# Side-chain substitutions in a minibinder against a Flavobacterium DUF4296 protein

The target is a DUF4296 domain-containing protein from Flavobacterium, possibly a single domain of it.

Target sequence: MKTGLALLSFLFLLTSCKDTGISKPKNLIEEDKMVDIIYDLALLEGIKVHNPANLQNVNSNEFVCKKYKIDSLQFVKSTQFYASDISNYKKMYEEVGKRIEKNKSYLDSIESKANKK

Starting design: NEEVEKKVEELFNDGYKLIGFLALLKEDEDNGIVSIYEAYVLRKDDKVAMVYVIYRQDKNDEDAEPEVIVRKDYYDADDLEDALQEYRKEMRSQ

Backbone model:
């Protein structure tokens, strides 16, 4: 029974009196920078969905790793560290949403000015 | 989660490269459940591995540890676009 085995594993970890949670990685990506990266990945995913022929071969994670000067393992460890506090991780995704809305308003303003010229 | 790091590190050691990360936050108002869905997409030549992670937490029991479900599946690279389209459809249908 998969569920029963998983529950027993968690109970053993709790009863061992040791913290088996995710340790902070040495190269933890700062929270605001992680939000920037997740935001860029969400945008690239949206572009791929709407324009697949031109961007199907674009490696989105390679792009953000170059842009932010990080590596893929650093990214994975950082996401798992932030996910270890799920309430805060939820807030990070909510902040991504706020940034999307804020940037849409800014881009609409720039487009409005460009169109008047 | 250590299980996610372990699965992804094993794939890195096998020569896979991370090529995508998809995430979705969902709230089930009827059941009071908050869910975060993640997919790490990795590729090596003609093979793709996807590491799926689901975090679930009852909004009314924030002191309880969230349920974490981790799964790893493999695909031929030719199937990647179909697999991603099905995953994206699931995300949008919610």
């Amino acid at each position: 029974m998969k569920t029963g085995l998983a529950l027993l594993s968690f109970l053993f970890l709790l009863t061992s009196c040791k913290d088996t949670g995710i340790s902070k990685p040495k190269n933890l990506i700062e929270e605001d920078k992680m939000v920037d990266i997740i935001y860029d990945l969400a945008l690239l995913e949206g572009i791929k969905v709407h324009n697949p022929a031109n961007l199907q071969n674009v490696n989105s994670n390679e792009f953000v790793c170059k842009k932010y000067k990080i590596d893929s393992l650093q990214f994975v460890k950082s996401t798992q560290f932030y996910a270890s506090d799920i309430s805060n991780y939820k807030k990070m995704y909510e902040e991504v949403g706020k940034r999307i809305e804020k940037n849409k308003s800014y881009l609409d303003s720039i487009e409005s000015k460009a169109n008047k010229k | 989660n250590e299980e996610v790091e372990k699965k992804v590190e094993e794939l890195f050691n096998d020569g896979y490269k991370l090529i995508g990360f998809l995430a979705l936050l969902k709230e089930d108002e009827d059941n009071g459940i908050v869910s975060i869905y993640e997919a790490y997409v990795l590729r090596k030549d003609d093979k793709v591995a996807m590491v799926y992670v689901i975090y679930r937490q009852d909004k009314n029991d924030e002191d309880a540890e969230p349920e974490v479900i981790v799964r790893k599946d493999y695909y031929d690279a030719d199937d990647l676009e179909d697999a991603l389209q099905e995953y994206r459809k699931e995300m949008r249908s919610q």

The structures are models, and every effect on binding described here is calculated rather than measured.

The 94-residue binder lays its first helix along target Ser72, Leu73, Val76, Lys77 and Gln80. Its first strand forms backbone hydrogen bonds to target Asn61, sets Phe21 against target Leu41 and Phe75, and continues toward target Lys90 and Tyr93. The next strands cover target Ile86 and Tyr89, while binder Arg88 pairs with target Glu45. Each trial alters the best design so far, called the parent, and all substitutions are in the binder.

Trial 1. Asn1Trp replaces the terminal residue, which makes a backbone hydrogen bond to target Gln80. Predicted affinity is lower, and the starting design remains the parent. The tryptophan lies against target Ile22, Ala83 and Ser84, but the hydrogen bond is gone. Packing at a flexible chain end may be too loose to compensate.

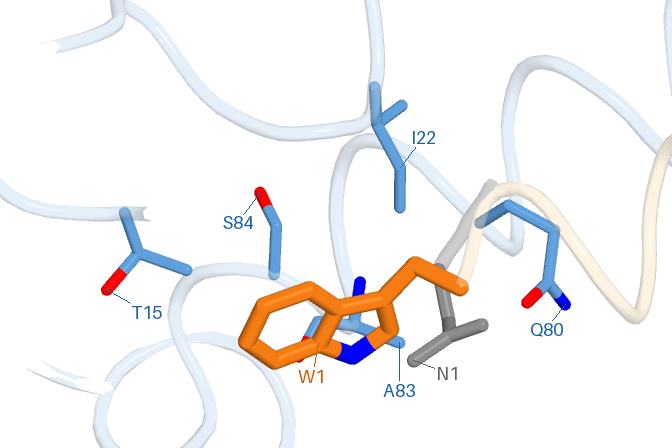
Asn1Trp near target Ile22, Gln80, Ala83 and Ser84, with the old side chain gray, the new one orange and target residues blue. Dashes in these pictures mark polar contacts in a single prediction; a bond that most other predictions lack is treated as absent in the text.

Trial 2. Tyr55Asn removes a third-strand ring that hydrogen-bonds to target Gln80 and rests on target Ala83 and Ile86. The modelled interaction gets stronger, and Asn55 is carried forward. The asparagine keeps only the Ile86 contact, and binder Ile36 loses its own hold on that residue. Contacts alone do not explain the gain, though the ring may have crowded the site.

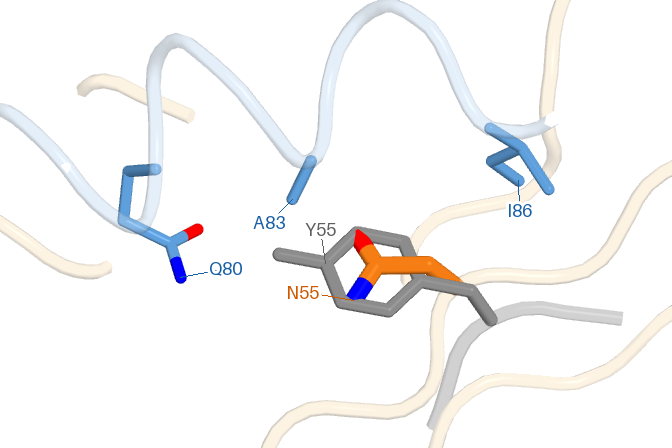
Tyr55Asn beside target Gln80, Ala83 and Ile86.

Trial 3. Ala23Gly deletes a first-strand methyl group that sits on target Tyr93. Predicted affinity is about the same, so the parent stays. Glycine only grazes target Tyr89 and Tyr93. Binder Leu24 now reaches Tyr93, while binder Leu22 leaves target Glu45, and such shifts may roughly cancel.

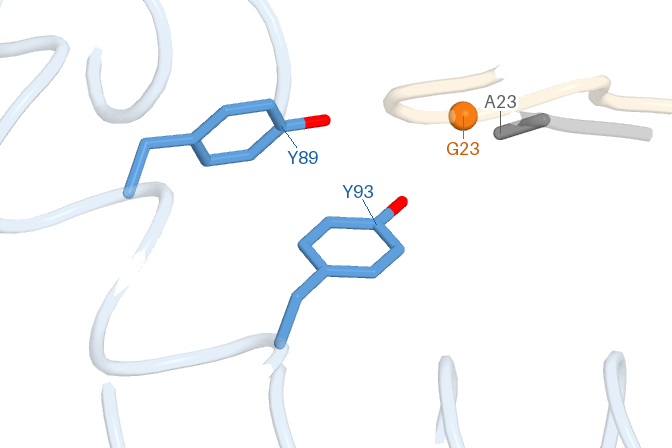
Ala23Gly with target Tyr89 and Tyr93.

Trial 4. Glu2Tyr is paired with Glu81Pro. Binder Glu2 only brushes target Gly21 and Ile22, while Glu81, in the second helix, packs against and hydrogen-bonds to target Gln56. Predicted affinity is higher, and both substitutions enter the parent. Tyr2 lies on target Ile22 and hydrogen-bonds to the backbone and side chain of target Ser23; Pro81 has no lasting contact here. A ring bearing a hydroxyl suits this mixed greasy and polar loop, but its contribution is not isolated.

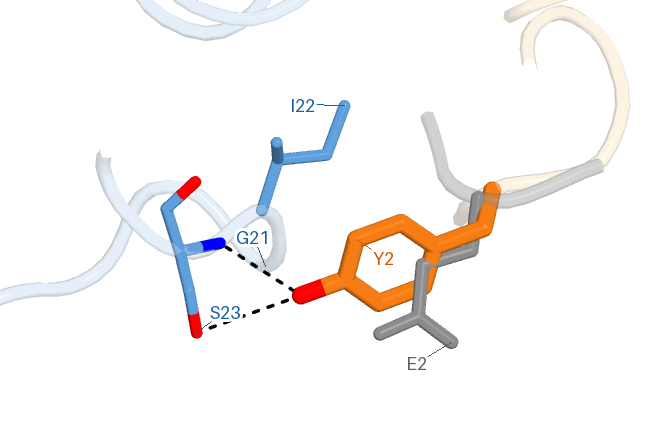
Glu2Tyr at target Gly21, Ile22 and Ser23.

Trial 5. Leu25Met changes a first-strand residue lying on target Lys90 and Tyr93, and Arg88Tyr changes one that pairs with target Glu45 and touches target Val49. The modelled interaction gets weaker, and neither is kept. Met25 extends to target Glu94, while Tyr88 retains Val49 but cannot form the salt bridge. The lost charge pair or methionine's greater flexibility could be responsible.

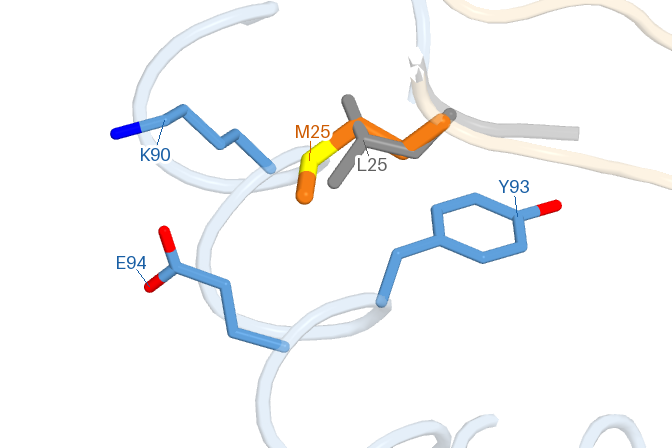
Leu25Met among target Lys90, Tyr93 and Glu94.

Trial 6. Phe12Met and Glu38Asn are made together. Binder Phe12, in the first helix, covers target Ser72 and Leu73; Glu38, in the second strand, hydrogen-bonds to target Gln80 and Tyr89 and leans on the latter. Predicted affinity falls, leaving the parent in place. Methionine preserves the ring's partners, but Asn38 holds only Tyr89, perhaps because it is too short to bridge to Gln80.

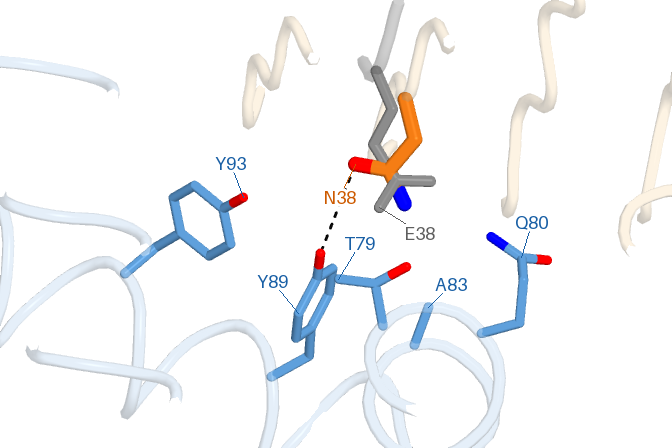
Glu38Asn near target Gln80 and Tyr89.

Trial 7. Glu38Asn again alters the link to target Gln80 and Tyr89, now with Asp61Glu, in a binder loop that has no regular target contact. The pair is discarded because predicted affinity is lower. Asn38 keeps just its hydrogen bond to Tyr89, and binder Glu61 stays clear of the target. The similar results with different companions suggest that position 38 needs glutamate's reach or charge.

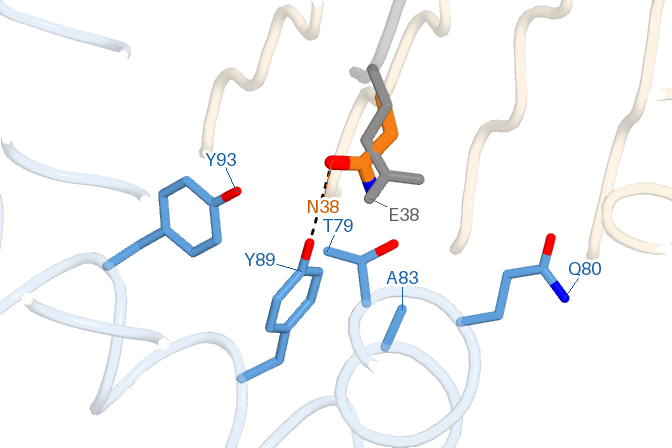
Glu38Asn with target Thr79, Gln80, Ala83, Tyr89 and Tyr93.

Trial 8. Val4Tyr enlarges a first-helix residue that rests on target Gln80. The modelled interaction gets much weaker, and valine stays. The tyrosine still touches Gln80, but binder Tyr2 loses its hydrogen bonds to target Ser23, and binder Glu5 leaves target Lys77. The bulky ring probably displaces the start of the helix, a cost that a new salt bridge from binder Glu9 to Lys77 does not offset.

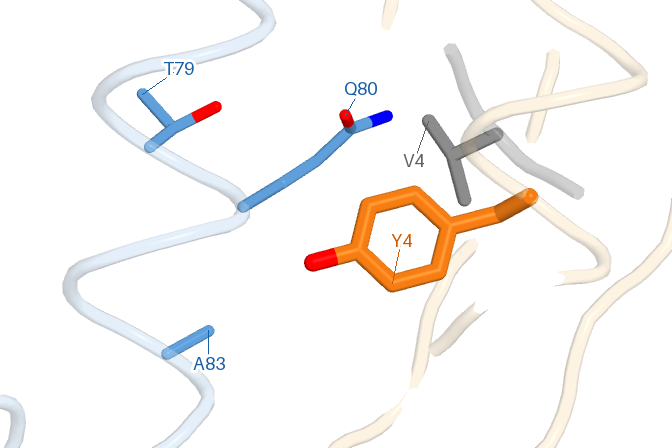
Val4Tyr beside target Thr79, Gln80 and Ala83.

Trial 9. Glu62Ala, in a loop, and Leu84Phe, in the second helix, replace residues with no persistent target contact. Predicted affinity is lower, so the parent stands. Ala62 remains out of contact, Phe84 merely skims target Glu45, and binder Glu5 slips off target Gln80. These small changes offer no clear explanation.

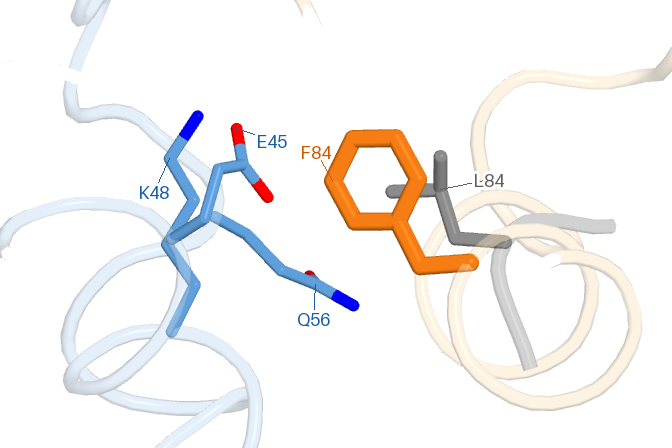
Leu84Phe near target Glu45, Lys48 and Gln56.

Trial 10. Phe12Arg and Leu18Trp alter neighbouring hydrophobic residues: Phe12 covers target Ser72 and Leu73, and Leu18 meets target Asn61, Ser72 and Phe75. Predicted affinity is far lower, and both are dropped. Arg12 forms a salt bridge with target Asp71 and a hydrogen bond to Ser72, while Trp18 adds target Leu41 and Cys65 to its partners. However, binder Phe21 loses its backbone bond to Asn61 and binder Ile19 leaves target Asn59, suggesting that the new side chains pry the first strand away.

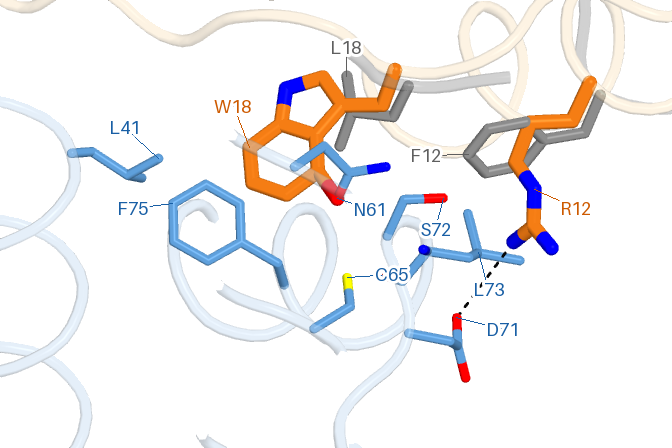
Leu18Trp and Phe12Arg with target Leu41, Asn61, Cys65, Asp71, Ser72, Leu73 and Phe75.

Trial 11. Leu22Gln and Val34Asp put polar groups in place of strand residues, Leu22 lying against target Glu45 and Val34 against target Ile86 and Lys90. The modelled interaction weakens, and the parent is retained. Gln22 makes no stable contact, while Asp34 gains a salt bridge to Lys90 but gives up Ile86. An exposed ion pair may be a poor exchange for nonpolar packing at these sites.

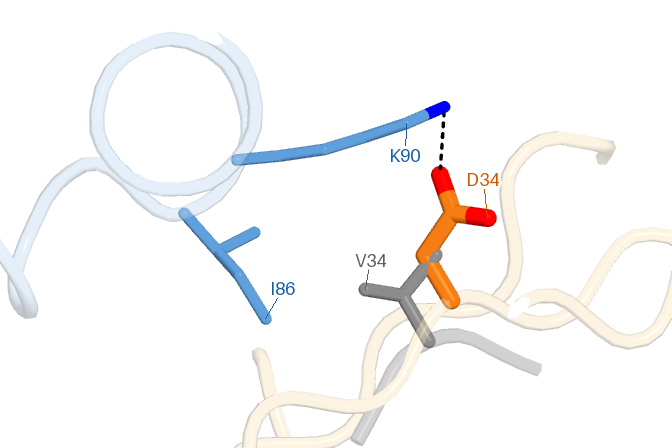
Val34Asp beside target Ile86 and Lys90.

Trial 12. Leu22Ile accompanies Ala23Gly, changing the first-strand residues that touch target Glu45 and Tyr93, respectively. Predicted affinity rises, and this design becomes the parent. Ile22 keeps the Glu45 contact, and Gly23 scarcely reaches Tyr93, so no new contact explains the gain. Isoleucine's preference for strands may help. Ala23Gly alone made little difference, but in an earlier parent, so the two could be acting together.

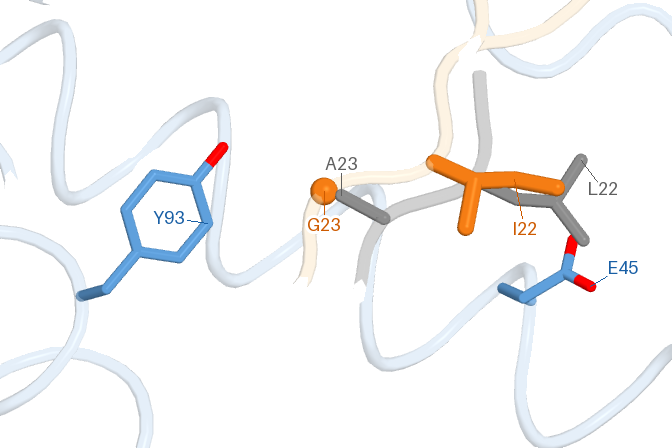
Leu22Ile and Ala23Gly with target Glu45 and Tyr93.

Trial 13. Val8Ile and Arg88Tyr modify helical residues that, in this parent, rest on target Val76 and Val49, respectively. Predicted affinity is essentially unchanged, and neither is adopted. Each new side chain keeps the same partner. Arg88 no longer has a salt bridge to lose, which may be why this pair is tolerated while the earlier one containing Tyr88 was not.

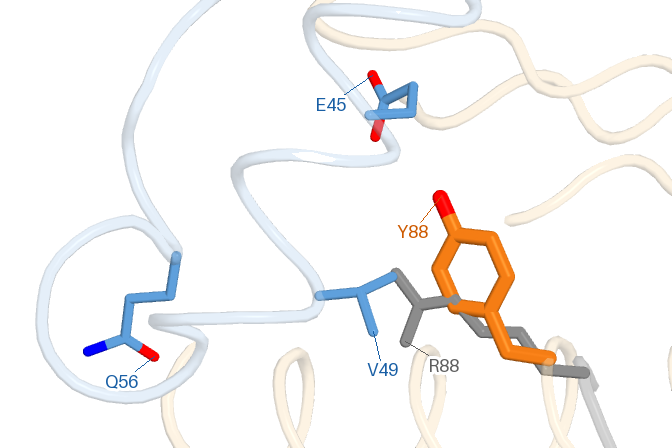
Arg88Tyr near target Glu45, Val49 and Gln56.

Trial 14. Phe21Leu is combined with Asn55Ile. Binder Phe21 packs against target Leu41 and Phe75 and makes a backbone bond to target Asn61; Asn55 touches target Ile86. The modelled interaction becomes far weaker, and the parent stays. Ile55 preserves its contact, but Leu21 reaches only Phe75, and both it and binder Gly20 lose their bonds to Asn61. The aromatic ring probably seats the strand, although Ile55 may share the blame.

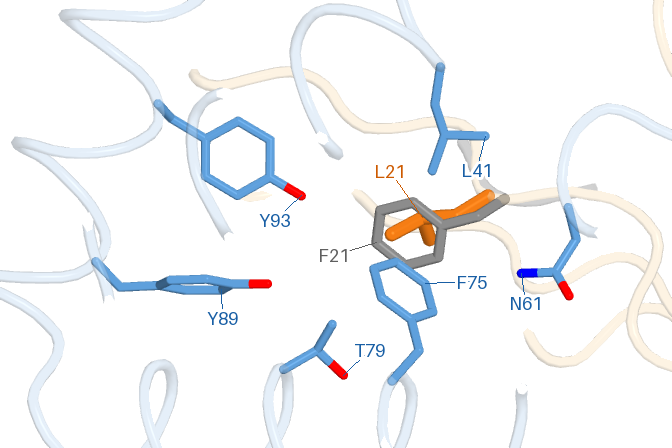
Phe21Leu among target Leu41, Asn61, Phe75, Thr79, Tyr89 and Tyr93.

Trial 15. Arg56Gln changes a third-strand residue that just brushes target Ile86, and Ile69Asp a fourth-strand residue with no consistent target contact. The modelled interaction is about as strong as before, so the parent is kept. Gln56 remains marginal and Asp69 stays off the target, which likely explains why the shift in charge matters little.

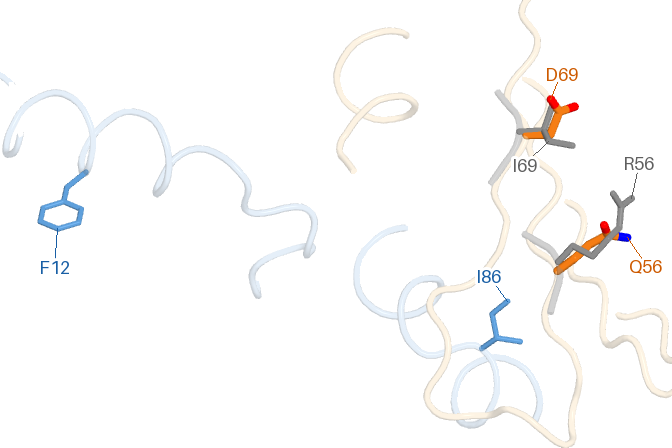
Arg56Gln and Ile69Asp, with target Phe12 and Ile86.

Trial 16. Leu24Gly removes a first-strand side chain at the fringe of target Tyr93, and Arg88Lys shortens one that rests on target Val49. Predicted affinity is much lower, and neither is retained. Gly24 remains peripheral, Lys88 only grazes target Glu45 and Val49, and binder Ile22 and Val34 lose their contacts with target Glu45 and Lys90, respectively. Consecutive glycines at 23 and 24 may loosen the strand, though the lysine's share is unknown.

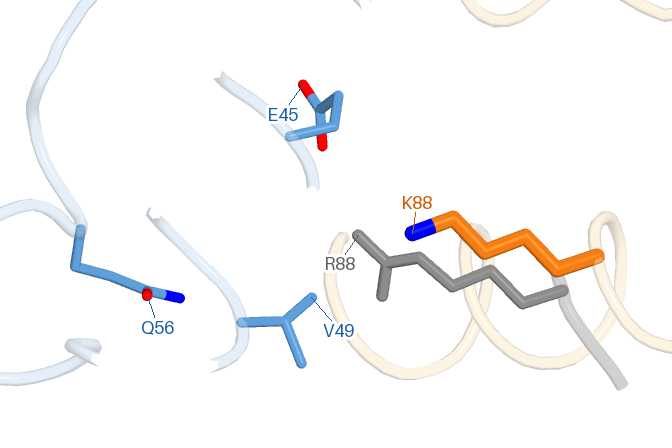
Arg88Lys near target Glu45, Val49 and Gln56.

The best design comes from trial 12 and carries Glu2Tyr, Leu22Ile, Ala23Gly, Tyr55Asn and Glu81Pro. Its predicted affinity is far higher than that of the starting design, and its interface is modelled with confidence.

Final design: NYEVEKKVEELFNDGYKLIGFIGLLKEDEDNGIVSIYEAYVLRKDDKVAMVYVINRQDKNDEDAEPEVIVRKDYYDADDLPDALQEYRKEMRSQ

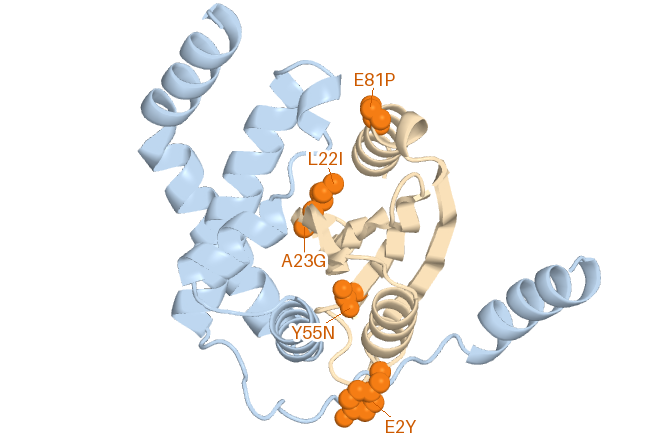
The final complex, with the target pale blue, the binder pale orange and side chains that differ from the start as orange spheres.

The predictions favor a binder whose first strand lies close to target Asn59, Ser60 and Asn61, with its backbone hydrogen bonds intact. Around it they favor binder Phe21 against target Leu41 and Phe75, Phe12 and Leu18 around target Ser72, and nonpolar Ile22 and Val34 against target Glu45 and Ile86. The preferred polar links run from binder Glu38 to target Gln80 and Tyr89, and from binder Tyr2 to target Ser23. Most of these preferences are inferred from paired substitutions.

Single substitutions give the clearest guidance: the models prefer compact valine at binder position 4 and asparagine at 55 to tyrosine at either, and they disfavor tryptophan at position 1. They also suggest avoiding a shorter side chain at 38, consecutive glycines at 23 and 24, and added bulk or salt bridges that come at the expense of nonpolar packing or the first strand's backbone bonds.